Client: This site on a putative Zn-ribbon nucleic-acid-binding protein from Caldisphaera mixes greasy side chains with charges and exposed backbone, much of it in loops. How can a 63-residue minibinder cover the nonpolar parts while satisfying the polar ones?

The target is: MSYDKKGRLDDLVIFPGEQEVEKYVYTPGIHGYDFAKGLKEGKILGMKCKDGKIYVPPKTFCPDFTQGEIIEIKDEWILVSYTIVYQDMYRNKLDNPKVIGVIKPKNAESGLIHLLNIPLDKLDIGIKVKPVFRPENERKGIINDIMYFELA

The starting binder is: GEEEYLIEVLAYNAEYYLEDEEGIEILFAMAYEVYREMGLDEDEAEERAREFIESGQEYLENQ

Here is the predicted structure of the unmutated complex.
């Protein structure tokens, strides 16, 4: 495990959910239908709150418990943290290691977790990345409509 | 620590990933690696990552 796994975690903003299940706090997202529809259209949606702060993916409420404005994220994304995965969830060795990262829009308080298609020697915290979507006819309204993020 | 914050980031995103196998694989892979970084061995990290996934699925079922 290398230090390259860790990003600038203090740049991420997490607000408590309204419901706790066991030891995890989950934030409800009334806008899940809109987010899925955006993915089918090749768009990643977020939520802009009254204080101007932006959150991805969108959630039911802003931290002040008001509704936010659904917006399309058009700004550049940055790599916050990553890990290199050598095994699948059944402990089978992967033919090629996968890279999974935490990425966020530069102007947002939160971000996504996704596969990266970036050469290992070019991974570094703060690099600019962009999403690559599947062809429209293959999209299902799910997070994997984004195939991966790559160097921008 | 940073690992605990990463788990909270995963929980924040969970509802968008838990609806299909491909999303579950992404969440599992990241949770597993975070738990390994926390010092859990392969068996413990796998158990905790599966528990995280199951807990999130329970949350969605109770919505």
């Amino acid at each position: 495990m290398s230090y390259d796994k860790k990003g600038r975690l203090d740049d991420l903003v997490i607000f408590p959910g309204e419901q706790e299940v066991e030891k995890y706090v989950y934030t409800p997202g009334i806008h899940g239908y809109d987010f899925a529809k955006g993915l089918k259209e090749g768009k990643i949606l977020g939520m802009k709150c009254k204080d101007g702060k932006i959150y991805v993916p969108p959630k039911t409420f802003c931290p002040d418990f008001t509704q936010g404005e659904i917006i399309e994220i058009k700004d550049e994304w940055i790599l916050v943290s990553y890990t290199i995965v050598y095994q699948d969830m059944y402990r089978n060795k992967l033919d090629n290691p996968k890279v999974i990262g935490v990425i966020k829009p530069k102007n947002a308080e939160s971000g996504l977790i996704h596969l990266l298609n970036i050469p290992l020697d070019k991974l570094d915290i703060g690099i600019k990345v962009k999403p690559v979507f599947r062809p429209e006819n293959e999209r299902k309204g799910i997070i994997n409509d984004i195939m991966y993020f790559e160097l921008a | 620590g940073e690992e605990e914050y990463l788990i909270e980031v995963l929980a924040y995103n969970a509802e968008y990933y838990l609806e299909d196998e491909e999303g579950i694989e992404i969440l599992f892979a990241m949770a597993y690696e975070v738990y390994r970084e926390m010092g859990l061995d392969e068996d413990e990290a796998e158990e905790r990552a599966r528990e995280f996934i199951e807990s999130g699925q329970e949350y969605l079922e109770n919505q």

Consultant: We can weigh each mutant against the template, meaning the best design so far. All structures, and all verdicts on whether binding improves, fades or holds, are computed rather than measured.

Client: In the binder's loop, does D20E help or hurt?

Consultant: Neither, by prediction. Aspartate only grazes target I142 and N144, while the longer glutamate rests against I142. The charge is the same, and the added reach brings no clear benefit. The template stays.

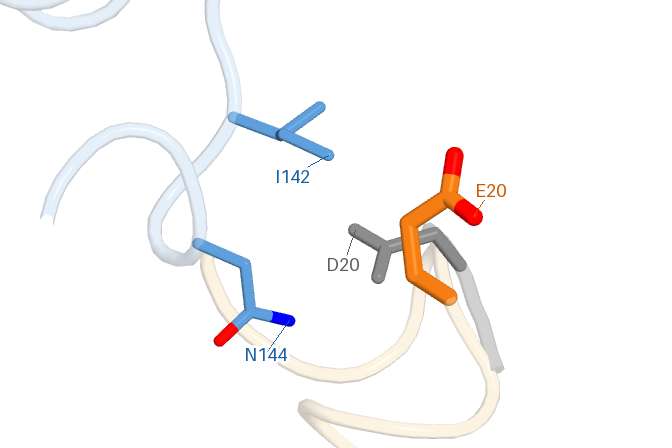
D20E beside target I142 and N144, with the old side chain gray, the new one orange and target residues blue. In every panel, a dashed line is a polar contact in that particular model; some don't hold up in repeat predictions, and the text doesn't count them.

Client: Compare E25Q with the template: which binds more tightly?

Consultant: Neither; they look equivalent in the predictions. On helix 2, glutamate hardly reaches target M89. Glutamine, whose amide can donate a hydrogen bond, lies against M89 and bonds to its backbone, and binder E21 gains a hydrogen bond to target Y90. Extra contacts need not mean a better design, and E25 remains.

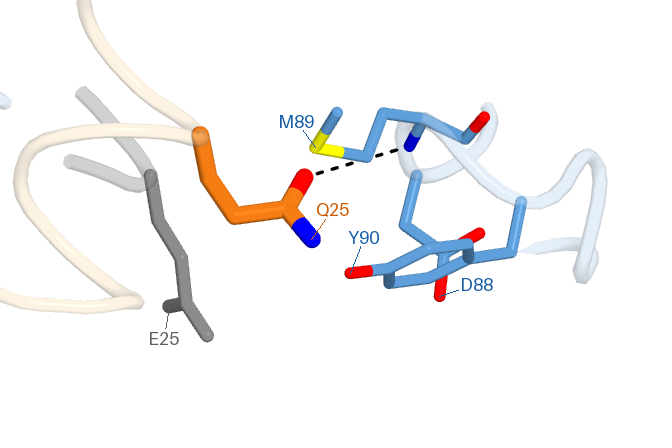
E25Q with target D88, M89 and Y90.

Client: Does Y17F+E42P+S55T show enhanced affinity?

Consultant: No, predicted affinity is comparable. Without its hydroxyl, F17 loses the hydrogen bond to target I113's backbone but still contacts I113 and I143. T55 stays against target Y24 while losing serine's bond to target V21's backbone, and position 42 skims target R91 either way. New hydrogen bonds from binder N13 and D20 may offset these losses and some lost helix 2 packing. The changes are not kept.

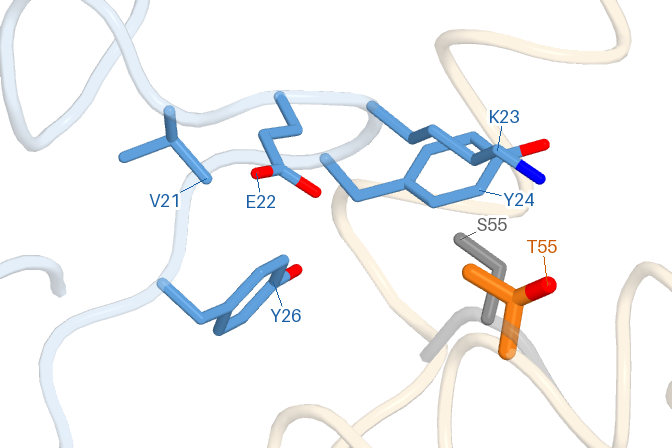
S55T with target V21, E22, K23, Y24 and Y26.

Client: Is A11E a stronger or weaker binder than the template?

Consultant: Stronger, as modelled. Alanine on helix 1 touches target Y26, whereas glutamate lies against target V25. Binder Y16 also gains contact with target K59, and binder F52 with target Y26. No salt bridge appears for E11, so the benefit may come from a better fit across this face. A11E enters the template.

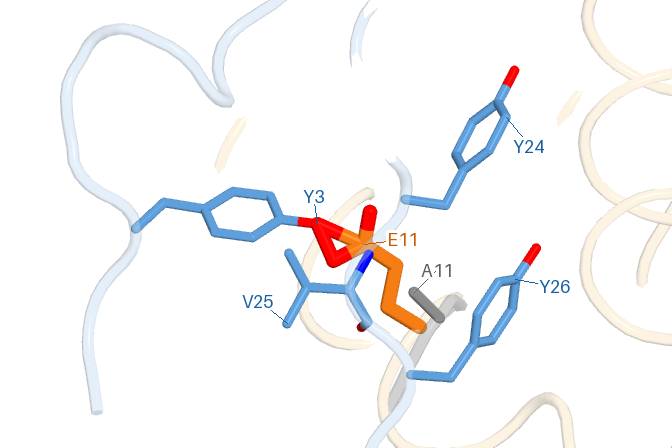
A11E with target Y3, Y24, V25 and Y26.

Client: On that template, does D20N help or hurt?

Consultant: Neither, computationally. Here D20 contacts target I142 and hydrogen-bonds to target N144, while neutral asparagine only brushes them. Those loop contacts seem to contribute little, perhaps because water competes for the polar groups. D20 stays.

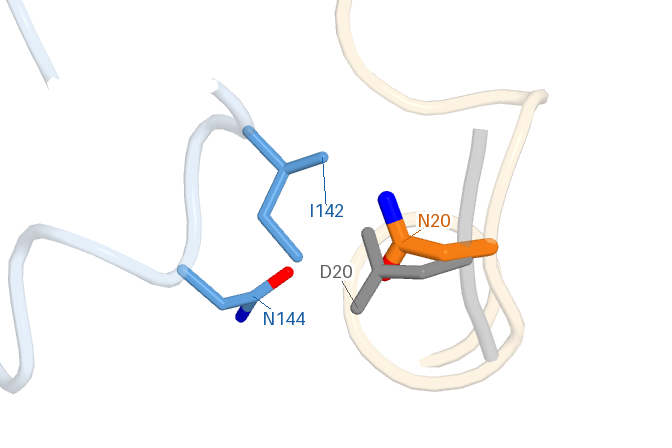
D20N with target I142 and N144.

Client: Which binds more tightly, A29H or the template?

Consultant: A29H is predicted to. Alanine on helix 2 reaches only target V85. Histidine keeps that contact and extends to target D88, M89 and I100, although binder I24 loses touch with M89. The ring plausibly fills space that a methyl group leaves empty, with a polarity suited to these mixed surroundings. A29H is carried forward with A11E.

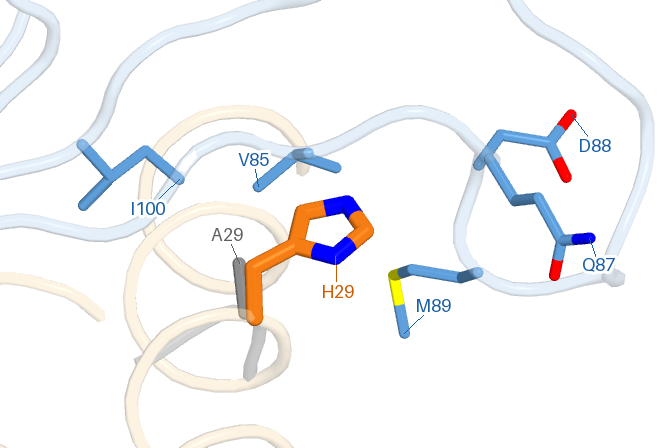
A29H with target V85, Q87, D88, M89 and I100.

Client: Does Y16F enhance affinity over the template?

Consultant: No, computed affinity is greatly diminished. Tyrosine sets its ring against target F35 and P57 and hydrogen-bonds to the backbone of target I30 and P58. Phenylalanine keeps the ring contacts but loses those bonds. The binder shifts, with E11 leaving target V25 and Y12 leaving target F15. In this sequence context, the hydroxyl appears to hold helix 1 in position. The template stands.

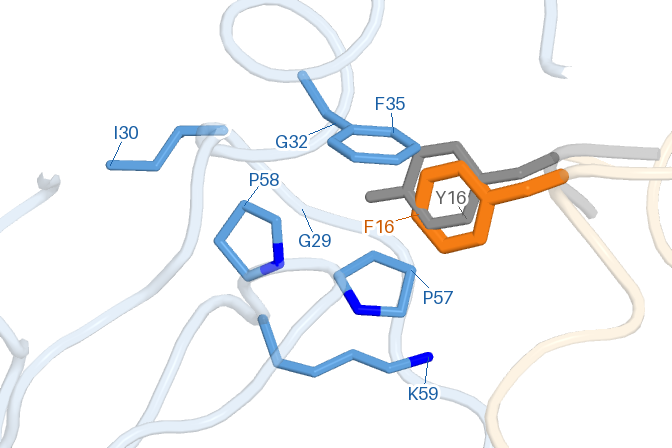
Y16F with target I30, F35, P57, P58 and K59.

Client: Is L10T+E15Y+F52L stronger or weaker?

Consultant: Weaker, in the prediction. L10 rests on target I113, which the smaller, more polar threonine scarcely reaches. E15 hydrogen-bonds to target H31 and the backbone of target G29; tyrosine instead leans on target T27 and P28. F52 contacts target Y24 and Y26, while leucine finds no lasting partner. The binder moves, and new packing by its Y5 evidently does not compensate. No single change can be blamed, and none is kept.

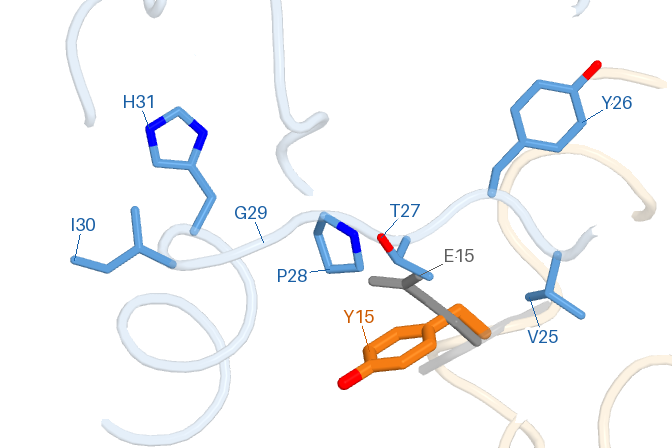
E15Y with target T27, P28, G29 and H31.

Client: Does L6Y+Y16G+Y17A help or hurt?

Consultant: It hurts predicted binding badly. Y6 gains a hydrogen bond to target R8, where leucine had only glancing contacts. But removing the rings at 16 and 17 sacrifices packing on target F35, P57, I113 and I143, along with hydrogen bonds to the target backbone. Glycine and alanine hardly touch the target, and the binder docks differently. Lost aromatic anchoring is a likely cause, and glycine may also loosen the helix. The mutant is dropped.

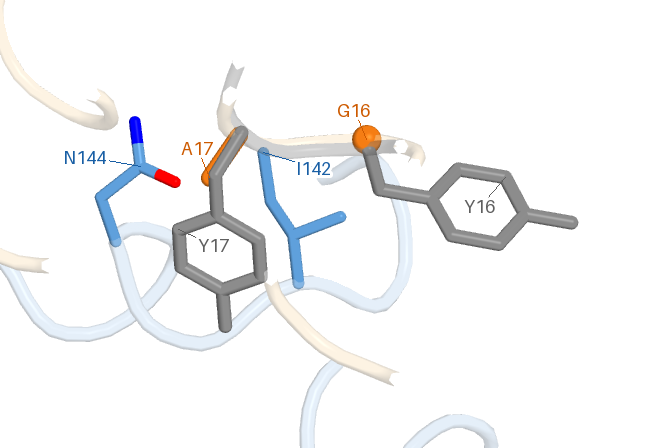
Y16G+Y17A near target I142 and N144, with the old binder laid onto the new pose.

Client: Compare I7L with the template: which holds the target more tightly?

Consultant: Neither; the predictions put them level. In this template, neither isoleucine nor leucine at 7 keeps a consistent contact with the target, so exchanging these similar side chains probably leaves the interface undisturbed. I7 stays.

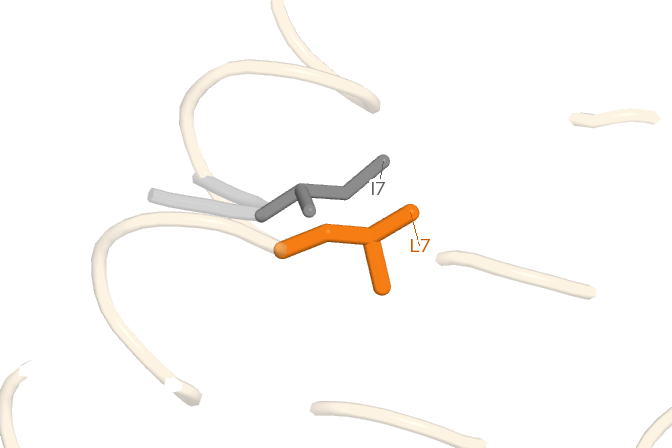
I7L, with no target residue close enough to be drawn.

Client: Does Y16F+E19A+M30L show enhanced affinity?

Consultant: Yes, predicted affinity is enhanced. F16 gives up tyrosine's backbone bonds but lies against target F35, P57 and now K59. Position 19 has no stable contact before or after. L30 retains target I113 while losing methionine's contacts with target I100 and G101. The binder resettles, shedding some other packing, while E15 gains a salt bridge to target K59 and the G23 backbone bonds to target N144. The whole set joins the template.

Client: How does that square with Y16F alone?

Consultant: Its effect apparently depends on its companions. They may allow a placement that no longer needs the hydroxyl, but no mutant isolates E19A or M30L, so the credit belongs to the combination.

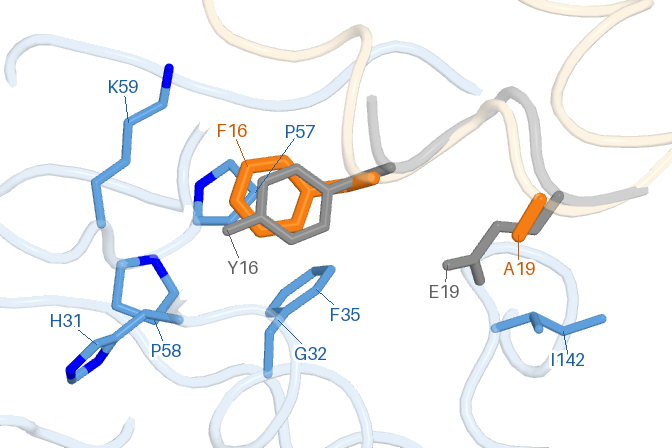
Y16F+E19A with target F35, P57, P58, K59 and I142.

Client: Is Y5F+E11D+E51R stronger or weaker than this template?

Consultant: Much weaker, as computed. Position 5 moves from target V80 to target V102 and S110. E11, which by now sits near the like-charged target D10, becomes an aspartate with no regular contact, and position 51 has none either way. As the binder shifts, V9 loses target V102, and Y12 loses target S110 and its backbone bond to target K59. That disturbance of helix 1 may be the cost, though the contacts do not reveal which change causes it. None is adopted.

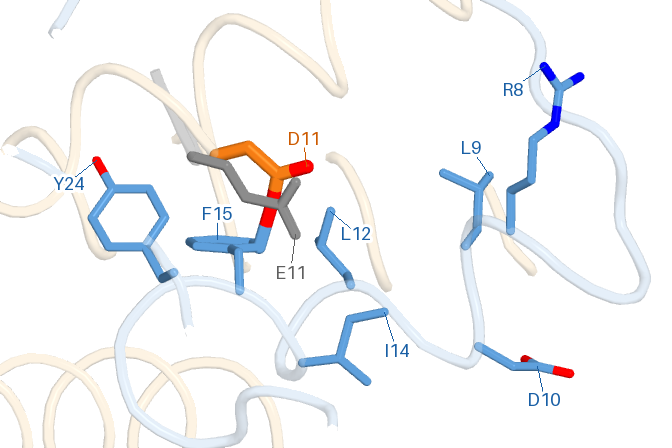
E11D with target R8, L9, D10, F15 and Y24.

Client: Does L6D+Y12L+D20T help or hurt?

Consultant: It is predicted to hurt severely. Y12 nestles against target V56, P57, K59 and S110, with hydrogen bonds to P57's backbone and K59. Leucine maintains none of this. D6 loses leucine's faint contact with target S81 and V102, while T20 still meets target I142. The binder shifts, and N13 loses its packing against target I113. Removing Y12 is the likeliest explanation, although it is not tested alone. The template is unchanged.

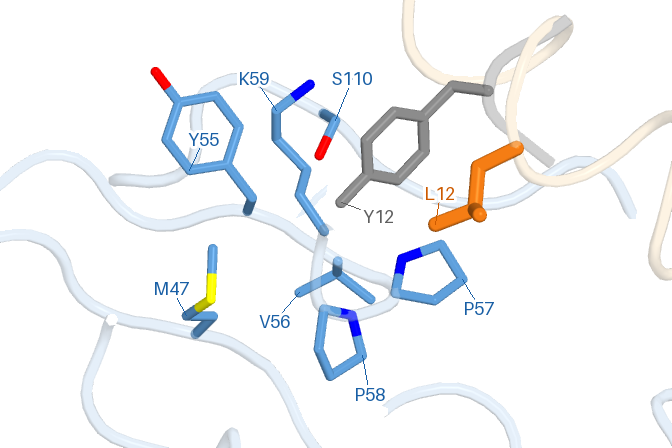
Y12L with target V56, P57, P58, K59 and S110.

Client: Between N13L and the template, which binds more tightly?

Consultant: The template, by a wide predicted margin. Asparagine hydrogen-bonds to the backbone of target G111 and touches target I113. Leucine is similar in size but cannot make that bond, and it contacts target P57 instead. The binder slides, rearranging Y12's hydrogen bonds and separating E2 from target S81 and V9 from target V102. The amide probably fixes the alignment of helix 1, so N13 stays.

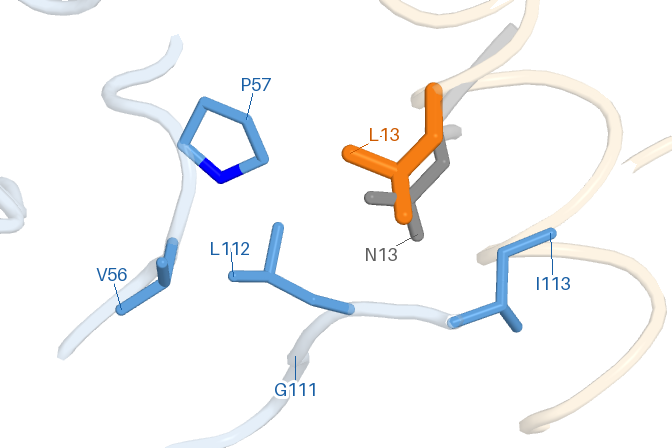
N13L with target V56, P57, G111, L112 and I113.

Client: Does L6W+Y35K+E42R improve on the template's affinity?

Consultant: No, modelled affinity is diminished. Tryptophan touches and hydrogen-bonds to target S81, which leucine only skims, but binder E2 loses its own bond there. K35 gives up tyrosine's packing on target M1 and merely grazes target Y3. R42 loses the backbone bond to target R91 and puts a positive charge near it. The binder also shifts. Together these losses may outweigh the tryptophan's contacts, and the changes are discarded.

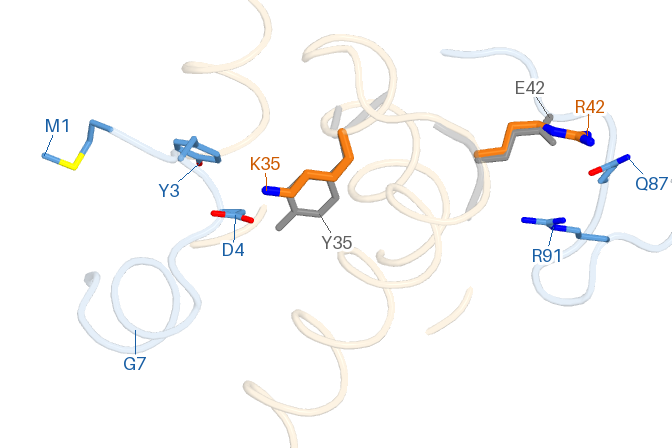
Y35K+E42R with target M1, Y3, Q87 and R91.

Client: Is E4D a stronger or weaker binder?

Consultant: Neither; it is expected to be about on par. Neither acid has a persistent target contact. The binder shifts, with L30 gaining target V102 and Y59 losing target Y26, which may be an even trade. E4 remains.

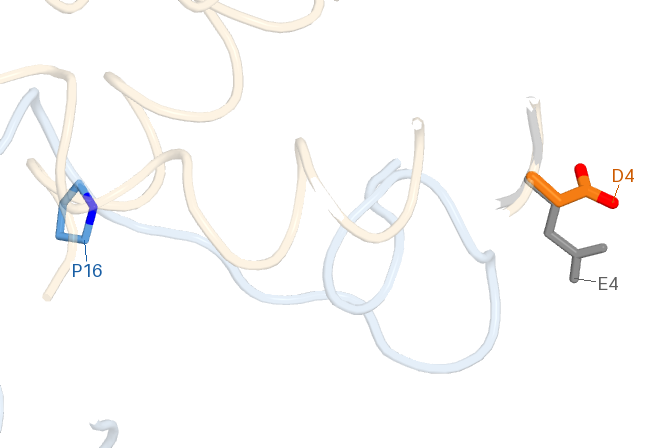
E4D with target P16.

Client: Which design comes out best overall?

Consultant: The one carrying A11E+Y16F+E19A+A29H+M30L. It is predicted to bind far better than the starting design, and its interface is modelled with confidence.

Its sequence is: GEEEYLIEVLEYNAEFYLADEEGIEILFHLAYEVYREMGLDEDEAEERAREFIESGQEYLENQ

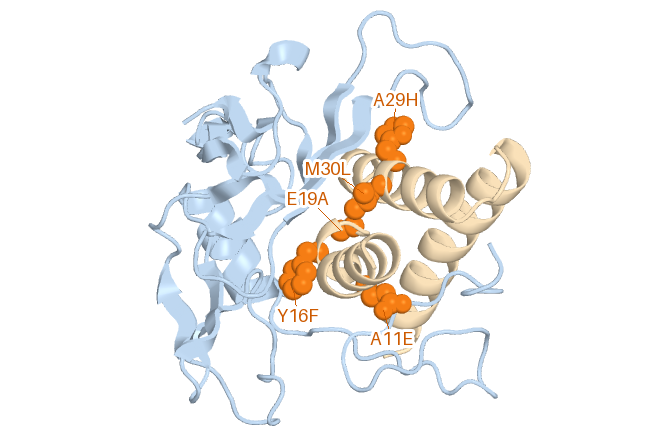
The whole final complex, with the target pale blue, the binder pale orange and side chains that differ from the start as orange spheres.

Client: So what does this target want from a binder?

Consultant: The predictions favor a helix 1 that combines aromatic packing with hydrogen bonds to the target backbone. That means tyrosine at 12 against target V56, P57 and K59, a small amide at 13 bonding to target G111, and a ring at 16 over target F35 and P57. Whether that ring needs a hydroxyl depends on the surrounding sequence. Another ring at 17 covers target I113 and I143, and phenylalanine is tolerated there in one combination.

On helix 2, they favor histidine over alanine at 29, beside target V85 and D88, and the best design has nonpolar side chains at 26 and 30 against target I113. Its acids meet the target's basic groups: binder E15 pairs with target K59, E25 with target K98, and D43 and E46 with target R91. Glutamate at 11 is also favored over alanine, although its contacts vary as the binder moves.

Conservative changes at binder positions 4, 7 and 20 make little predicted difference. The models argue against replacing the amide at 13 with leucine, and against combinations that strip the rings from 12, 16 and 17 or, less severely, from 35 or 52. Even a greasy patch on this target has backbone that appears to want a polar partner.